Mutating a minibinder against AFE_1321

The target is the UPF0145 protein AFE_1321 from Acidithiobacillus ferrooxidans.

Target sequence: MIVVSSEHIYGETIVTSLGTVSGTAICSRSQAGNFLGKLRAIAGGRMSGYEKIMREARDAAIAEMIADAKKNGADAIVAFRIANGGMTVGDDDEFVEVLAYGTAVQIKKSV

Starting binder: GVPFVIRVPDPEQGRPVQAAGKLKLDAEPPTLDIVLIYYDADGNRRRNKVKLDVSSADFERQLEEFAREHLPSEEVRRAFVKEILAKVAAAAQ

A model of the two together, with the target as the first chain:
Amino acid sequence: MIVVSSEHIYGETIVTSLGTVSGTAICSRSQAGNFLGKLRAIAGGRMSGYEKIMREARDAAIAEMIADAKKNGADAIVAFRIANGGMTVGDDDEFVEVLAYGTAVQIKKSV
Amino acid sequence: GVPFVIRVPDPEQGRPVQAAGKLKLDAEPPTLDIVLIYYDADGNRRRNKVKLDVSSADFERQLEEFAREHLPSEEVRRAFVKEILAKVAAAAQ
Repeated sequence: MIVVSSEHIYGETIVTSLGTVSGTAICSRSQAGNFLGKLRAIAGGRMSGYEKIMREARDAAIAEMIADAKKNGADAIVAFRIANGGMTVGDDDEFVEVLAYGTAVQIKKSV
Repeated sequence: GVPFVIRVPDPEQGRPVQAAGKLKLDAEPPTLDIVLIYYDADGNRRRNKVKLDVSSADFERQLEEFAREHLPSEEVRRAFVKEILAKVAAAAQ
């Protein structure tokens, strides 16, 4: 499925807007690496662990968004965006929520 | 405490049920905080919280009651409870 951050798809004609689609994924700040911690920032290897965990959460959110779009009969998603926010469980804001969203559309089909 | 995340597939909704948990086994009593995130039948995003006493004889019953209150699919409820219990068991080792 075509997913673009622009409002248009080069070489295609949008004929139907199906509305907003979205996906979310949660990850732990402690699993994303305590990269604000002094030892982890110095170690370097923990930085790649943080990037991996955040990428996995991003990919999961995108996969859910695409599944939502397919369920609605979309051909593509335009105006794609990623947003992050802190999430509190108990007294700690140890979790991050990743949101992927965009506009599901149908593209002109050949006759 | 010990943080964890679970994701449970929900084929009828097309979106996973997700939960963030914080397990404090060193507390007295030991506690589990859960924030549950799911989409209801109308597509509205829901966020519900519970704090449970893990040492209670009623812990599993209270967890099942929380799942029943918020998750309409029996299959999803069973999978959610199973995943939570697995996370609690793993953290106790």

Every structure here, and every gain, loss or lack of change, is computed rather than measured.

Problem: Binder Ala20, on the second strand, packs against the target's Met87 and Phe95. What does Ala20Val do to the starting design?

Solution: The mutant is predicted to bind more weakly, and its placement on the target becomes uncertain. A branched side chain may be too bulky here. The starting design remains the current lead.

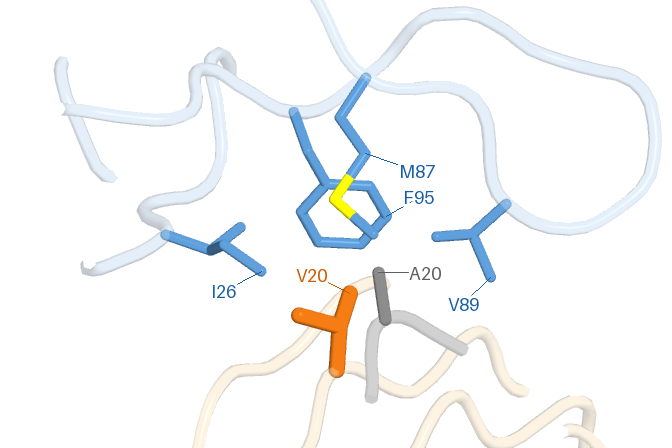
Ala20Val near target Ile26, Met87, Val89 and Phe95, with the old side chain gray, the new one orange and target residues blue. In every panel, a dashed line is a polar contact in that particular model; the discussion ignores those that don't recur across predictions.

Problem: The backbone of binder Glu12, in a loop, hydrogen-bonds to target Lys71. How does Glu12Asn fare?

Solution: It ranks about level and is not kept. A backbone bond need not depend on the side chain, but the modelled complex is too uncertain to confirm that this one survives.

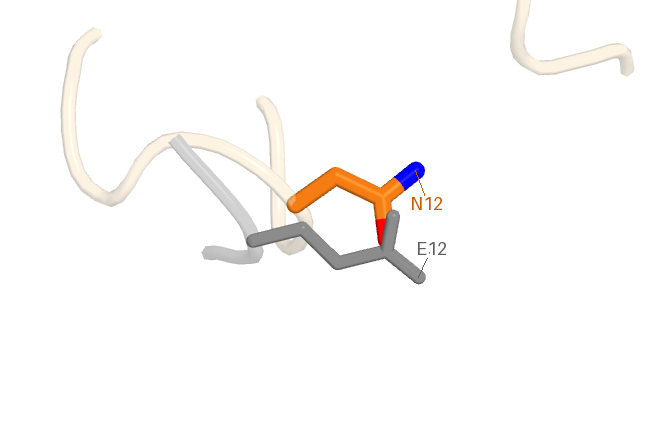
Glu12Asn, with no target residue close enough to draw.

Problem: On the binder's second strand, Gln18 hydrogen-bonds to target Thr24 and Ile26 and packs against Ile26. What follows from Gln18Asn?

Solution: Computed binding goes up, making this the current lead. Asn18 keeps the packing but gives up the hydrogen bonds. Binder Arg7 now bonds to the target's Thr24 backbone and forms a salt bridge with Glu64, while binder Ile37 reaches target Glu97 and binder Ala20 leaves target Met87. The shorter amide may let its neighbours settle more favorably.

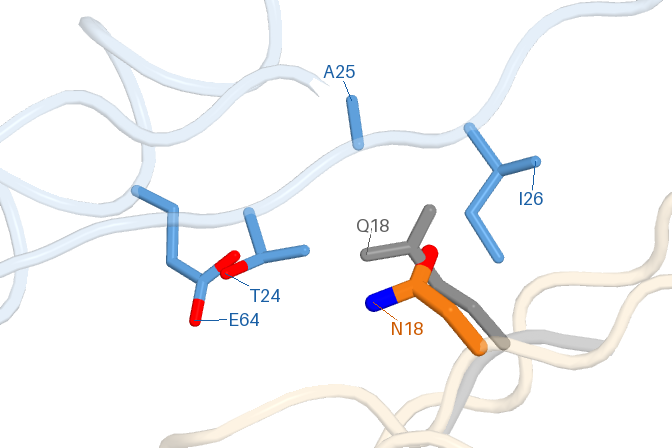
Gln18Asn beside target Thr24, Ala25, Ile26 and Glu64.

Problem: Binder Glu12 now only grazes target Lys71. Binder Arg15 bonds to the target's Ser22 backbone and forms salt bridges with Glu64 and Asp68, and binder Tyr39 hydrogen-bonds to target Ser22 and Thr24. What if Glu12Tyr, Arg15Met and Tyr39Leu are combined?

Solution: The mutant ranks far lower, has no reliable placement and is dropped. Methionine lacks the charge and leucine the hydroxyl for those side-chain bonds, though no single mutation can be blamed from this result.

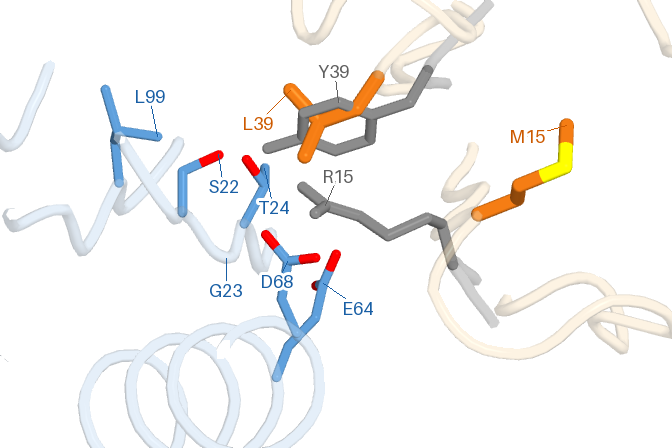
Arg15Met and Tyr39Leu laid onto the earlier design's pose, near target Ser22, Thr24, Glu64 and Asp68.

Problem: Binder Lys24, on the second strand, forms a salt bridge with target Asp91. What is the effect of Lys24Ser?

Solution: Predicted affinity is essentially unchanged, and the current lead stays. Serine makes no lasting target contact, so the bridge probably contributes little, as is common for charge pairs exposed to water.

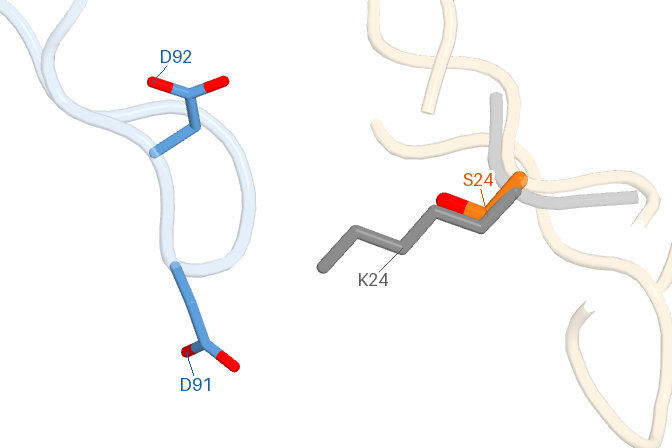
Lys24Ser near target Asp91 and Asp92.

Problem: Binder Ile37 packs against target Ile26, Met87 and Glu97, while binder Arg45 pairs with Glu97 and rests on target Leu99. How do Ile37Thr and Arg45Lys perform together?

Solution: They are expected to reduce affinity sharply and are discarded. No dependable complex emerges. Threonine offers less hydrophobic surface, and lysine lacks arginine's broad charged head; either could matter.

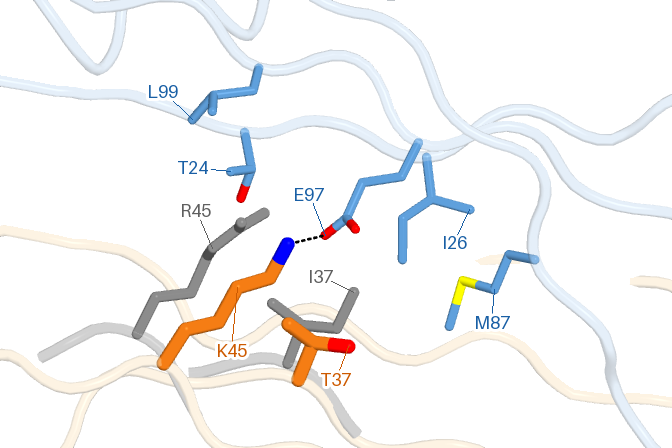
Ile37Thr and Arg45Lys with target Thr24, Ile26, Met87, Glu97 and Leu99.

Problem: Binder Pro16, on the second strand, packs against Glu64 in a target helix. What does Pro16Ala change?

Solution: The mutant is predicted to bind more tightly and becomes the current lead. The backbone of Ala16 hydrogen-bonds to target Glu64. Proline has no backbone NH to donate, so supplying one likely explains the gain.

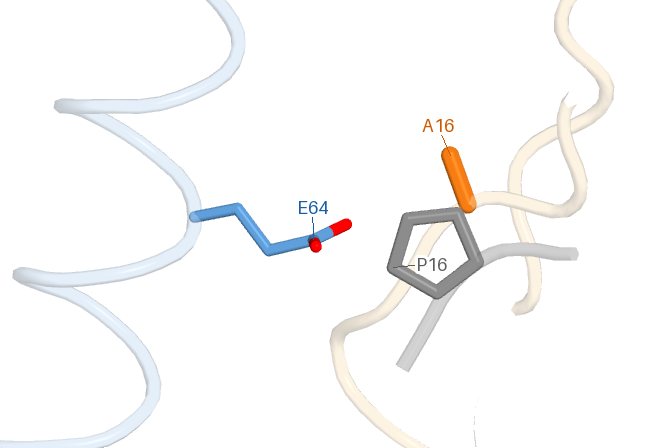
Pro16Ala beside target Glu64.

Problem: Phe4, on the binder's first strand, only brushes target Gln31 and Phe95. Where does Phe4Tyr rank?

Solution: It ranks lower and is set aside. Tyr4 still brushes Phe95, but binder Asp33 loses contact with target Val89, and binder Tyr39 loses its bond to target Thr24. The added hydroxyl may shift the fit indirectly.

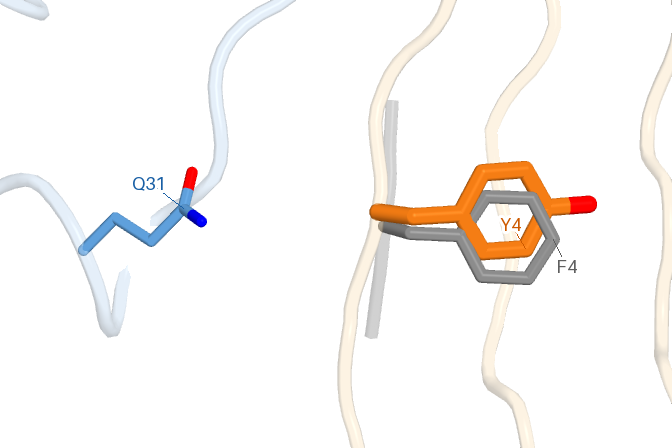
Phe4Tyr near target Gln31.

Problem: Asp33, on the binder's third strand, lies against Val89 and Gly90 in a target loop. What happens with Asp33Ser?

Solution: Computed binding holds about steady, and the mutation is not adopted. Ser33 still packs against Val89, suggesting that a small polar residue suffices without the charge.

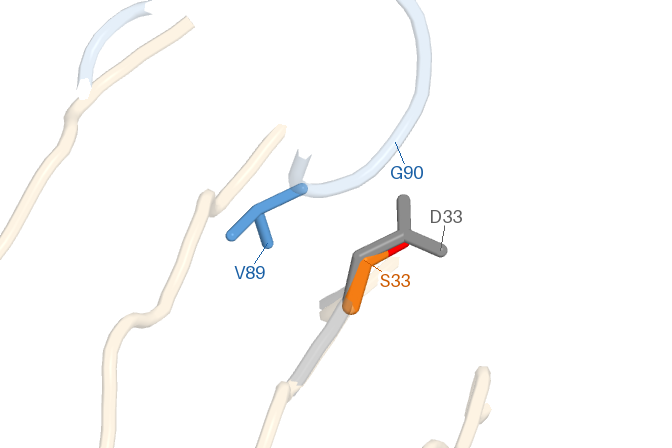
Asp33Ser beside target Val89 and Gly90.

Problem: Val5, on the binder's first strand, packs against target Ile26, Cys27 and Phe95. How does Val5Leu compare?

Solution: It is predicted to bind much more weakly, so the current lead stands. Leu5 touches the same residues, while binder Tyr39 loses its bond to target Thr24. These contacts do not explain so large a drop.

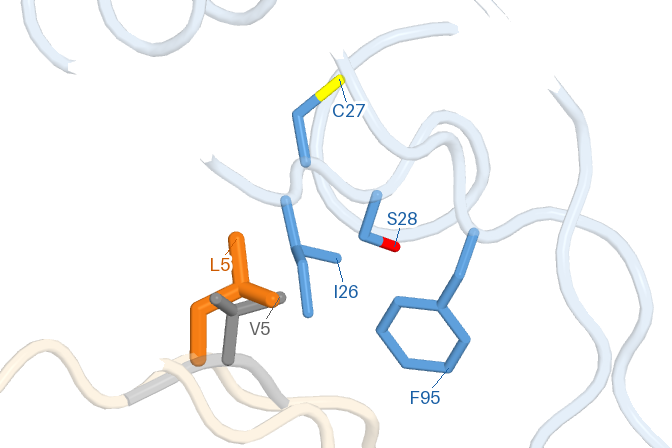
Val5Leu among target Ile26, Cys27, Ser28 and Phe95.

Problem: Ala41 sits in a binder loop with no persistent target contact. What comes of Ala41Lys?

Solution: This mutant ranks higher and takes over as the current lead. Lys41 makes no persistent contact either, so the reason is unclear. Long-range attraction to the target's acidic residues is one possibility.

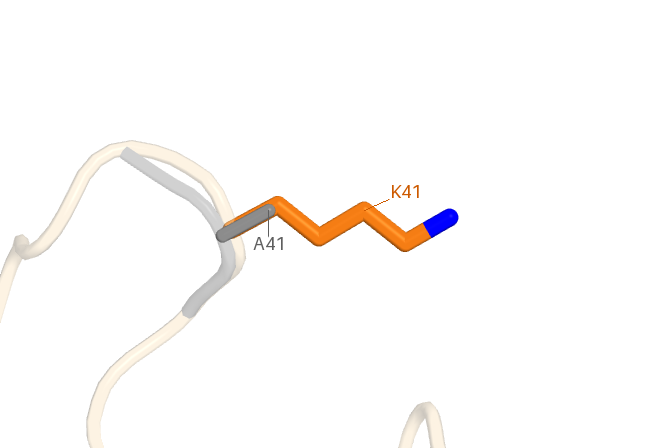
Ala41Lys, with no target residue close enough to draw.

Problem: Binder Pro3 packs against target Ser30 and Phe95, binder Val5 against target Ile26, Cys27 and Phe95, and Lys87, in the binder's second helix, has no regular partner. What do Pro3Lys, Val5Leu and Lys87Ala do together?

Solution: They are expected to enhance affinity, and all enter the current lead. Lys3 hydrogen-bonds to the target's Ser28, pairs backbone to backbone with Asn34 and Leu36, packs against Phe35 and Phe95, and forms a salt bridge with Asp92. Leu5 adds target Phe35 to its partners, and Ala87 grazes target Leu36. Binder Val2 and Phe4 also pack against Leu36, and binder Lys22 gains a bridge to target Asp91.

Replacing proline may let the first strand engage this target loop, giving leucine a setting it lacked when tried alone. The individual contributions remain unseparated.

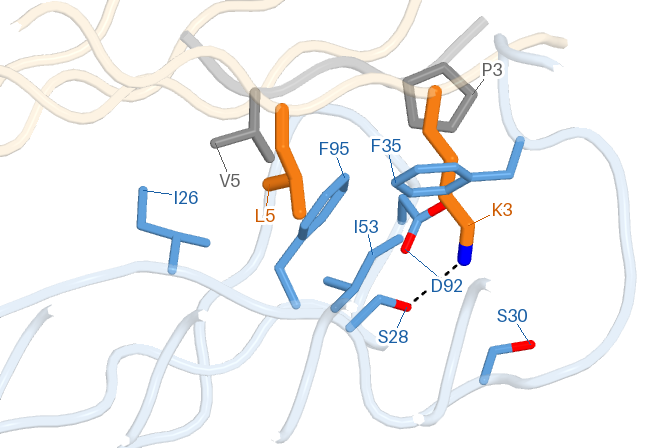
Pro3Lys and Val5Leu with target Ile26, Ser28, Ser30, Phe35, Asp92 and Phe95.

Problem: Binder Leu5 packs against target Ile26, Cys27, Phe35 and Phe95, binder Ala20 against Ile26 and Phe95, and binder Asp33 against target Val89 and Gly90. What results from Leu5Ile, Ala20Val and Asp33Gly?

Solution: Computed binding goes down steeply, with no trustworthy placement, and none is kept. Ala20Val was already unfavorable alone, but isoleucine's different branching or glycine's flexibility in a strand could also contribute.

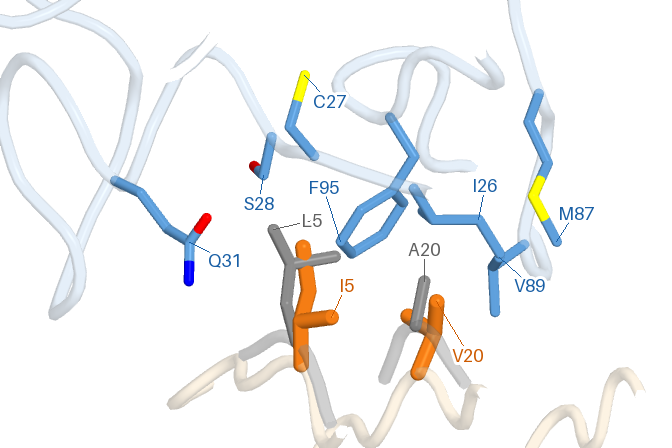
Leu5Ile and Ala20Val near target Ile26, Cys27, Met87 and Phe95.

Problem: Arg15, on the binder's second strand, bonds to the target's Ser22 backbone and both packs and forms salt bridges with Glu64 and Asp68. What does Arg15Met do alone?

Solution: It is expected to reduce affinity greatly and is rejected. Met15 merely grazes Glu64. Binder Tyr39 trades its hydrogen bond to target Ser22 for packing on Ser22 and Leu99, and binder Arg45 loses its packing on target Thr24 and Leu99. A long side chain without the charge apparently cannot serve this acidic patch.

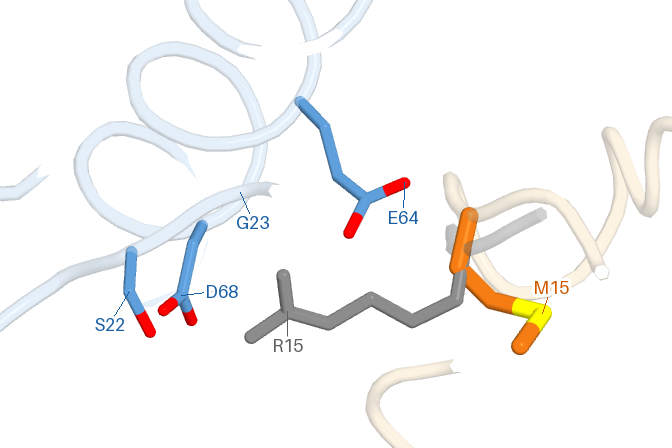
Arg15Met near target Ser22, Gly23, Glu64 and Asp68.

Problem: Tyr39, on the binder's third strand, hydrogen-bonds to target Ser22 and packs against Thr24. How does Tyr39Thr fare?

Solution: The mutant is predicted to bind more weakly and is not retained. Thr39 hardly reaches either residue. It still has a hydroxyl, but probably needs the ring's length to deliver it.

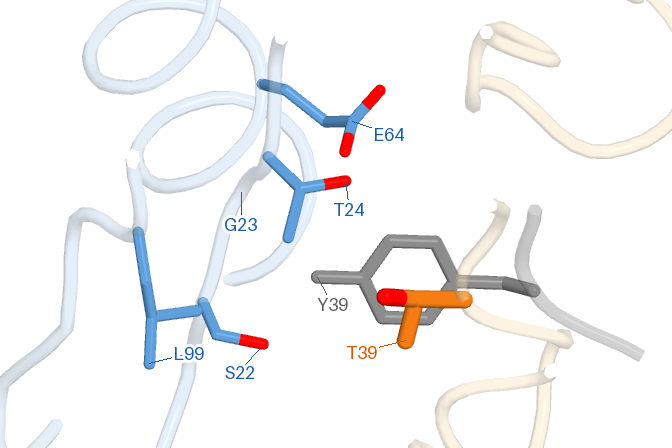
Tyr39Thr near target Ser22, Thr24, Glu64 and Leu99.

Problem: The backbone of binder Ala16 bonds to target Glu64, binder Asp33 lies against target Val89 and Gly90, and binder Arg47 pairs with target Glu97. What about Ala16Ile, Asp33Glu and Arg47Lys?

Solution: The combination ranks far lower and cannot be placed reliably, leaving the current lead unchanged. Both charges are preserved, so added bulk or altered reach may be responsible, though at which position is unknown.

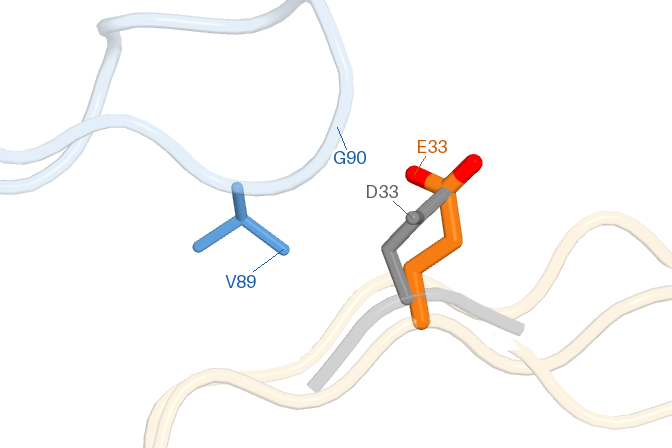
Asp33Glu beside target Val89 and Gly90.

Problem: Binder Leu5 and Ala20 both pack against target Ile26 and Phe95, and Ala91, in the binder's second helix, brushes target Leu36. What follows from Leu5Glu, Ala20Leu and Ala91Thr?

Solution: Computed binding goes down a long way, the placement is uncertain, and the mutant is dropped. A charge in a hydrophobic patch and crowding at position 20 are plausible causes, but neither is isolated.

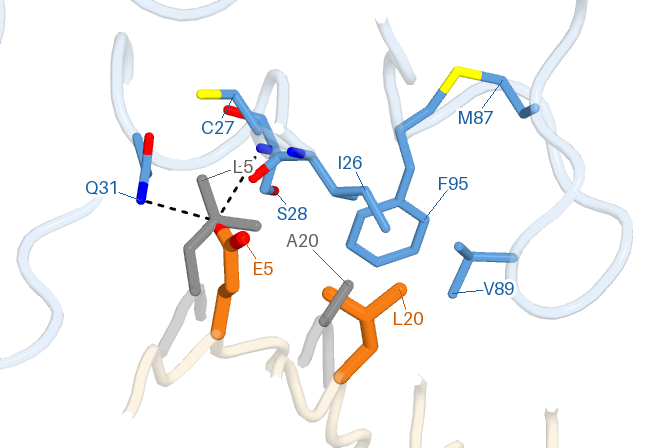
Leu5Glu and Ala20Leu near target Ile26, Cys27, Met87 and Phe95.

Problem: Binder Arg15 still engages target Ser22, Glu64 and Asp68. What does Arg15Pro do?

Solution: It is predicted to bind far more weakly and is not kept. Pro15 only skims Glu64. Binder Val2 gains contact with target Asn34, but binder Lys22, Tyr39 and Arg45 lose contacts with target Val89, Ser22 and Thr24, respectively. As with methionine, losing arginine's charge and hydrogen bonding is the likely cause.

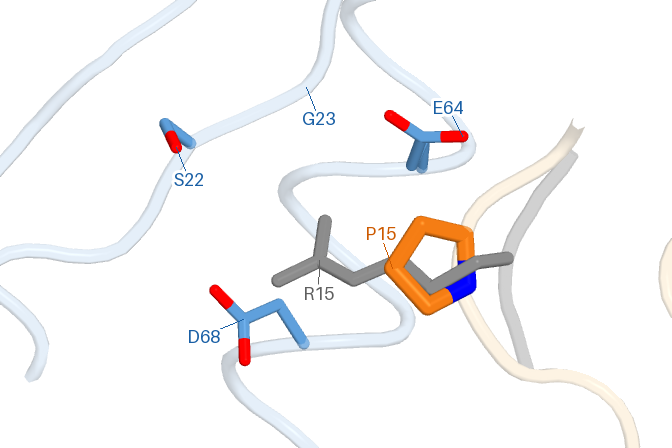
Arg15Pro near target Ser22, Gly23, Glu64 and Asp68.

The best design carries Pro3Lys, Val5Leu, Pro16Ala, Gln18Asn, Ala41Lys and Lys87Ala. It ranks far higher than the start, with a confidently predicted interface.

Final binder: GVKFLIRVPDPEQGRAVNAAGKLKLDAEPPTLDIVLIYYDKDGNRRRNKVKLDVSSADFERQLEEFAREHLPSEEVRRAFVKEILAAVAAAAQ

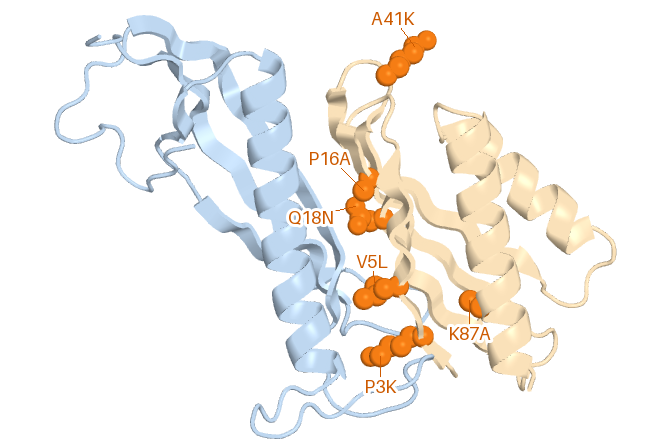
The final complex, with the target pale blue, the binder pale orange and side chains that differ from the start as orange spheres.

Against this target, the predictions favor binder strands that combine a hydrophobic centre with positive charge around it. Facing the target's acidic helix, they favor Arg15 for Glu64 and Asp68, supported by Arg7, and a free backbone NH at position 16. Along the target strand from Ser22 to Ile26, they favor the short amide of Asn18 and the reach of Tyr39.

In the modelled centre, binder Leu5, Ala20, Val35 and Ile37 cover target Ile26, Met87 and Phe95. Leu5 is favored only in the design that also has Lys3 and Ala87, where the first strand engages the target loop from Asn34 to Leu36. Binder Arg45 and Arg47 meet target Glu97, though neither was tested alone. Binder positions 24 and 33 each tolerate serine, and Lys41 is favored without a clear contact.

The predictions argue against enlarging Ala20, removing the charge of Arg15, shortening Tyr39, adding a hydroxyl to Phe4, or introducing Leu5 on its own.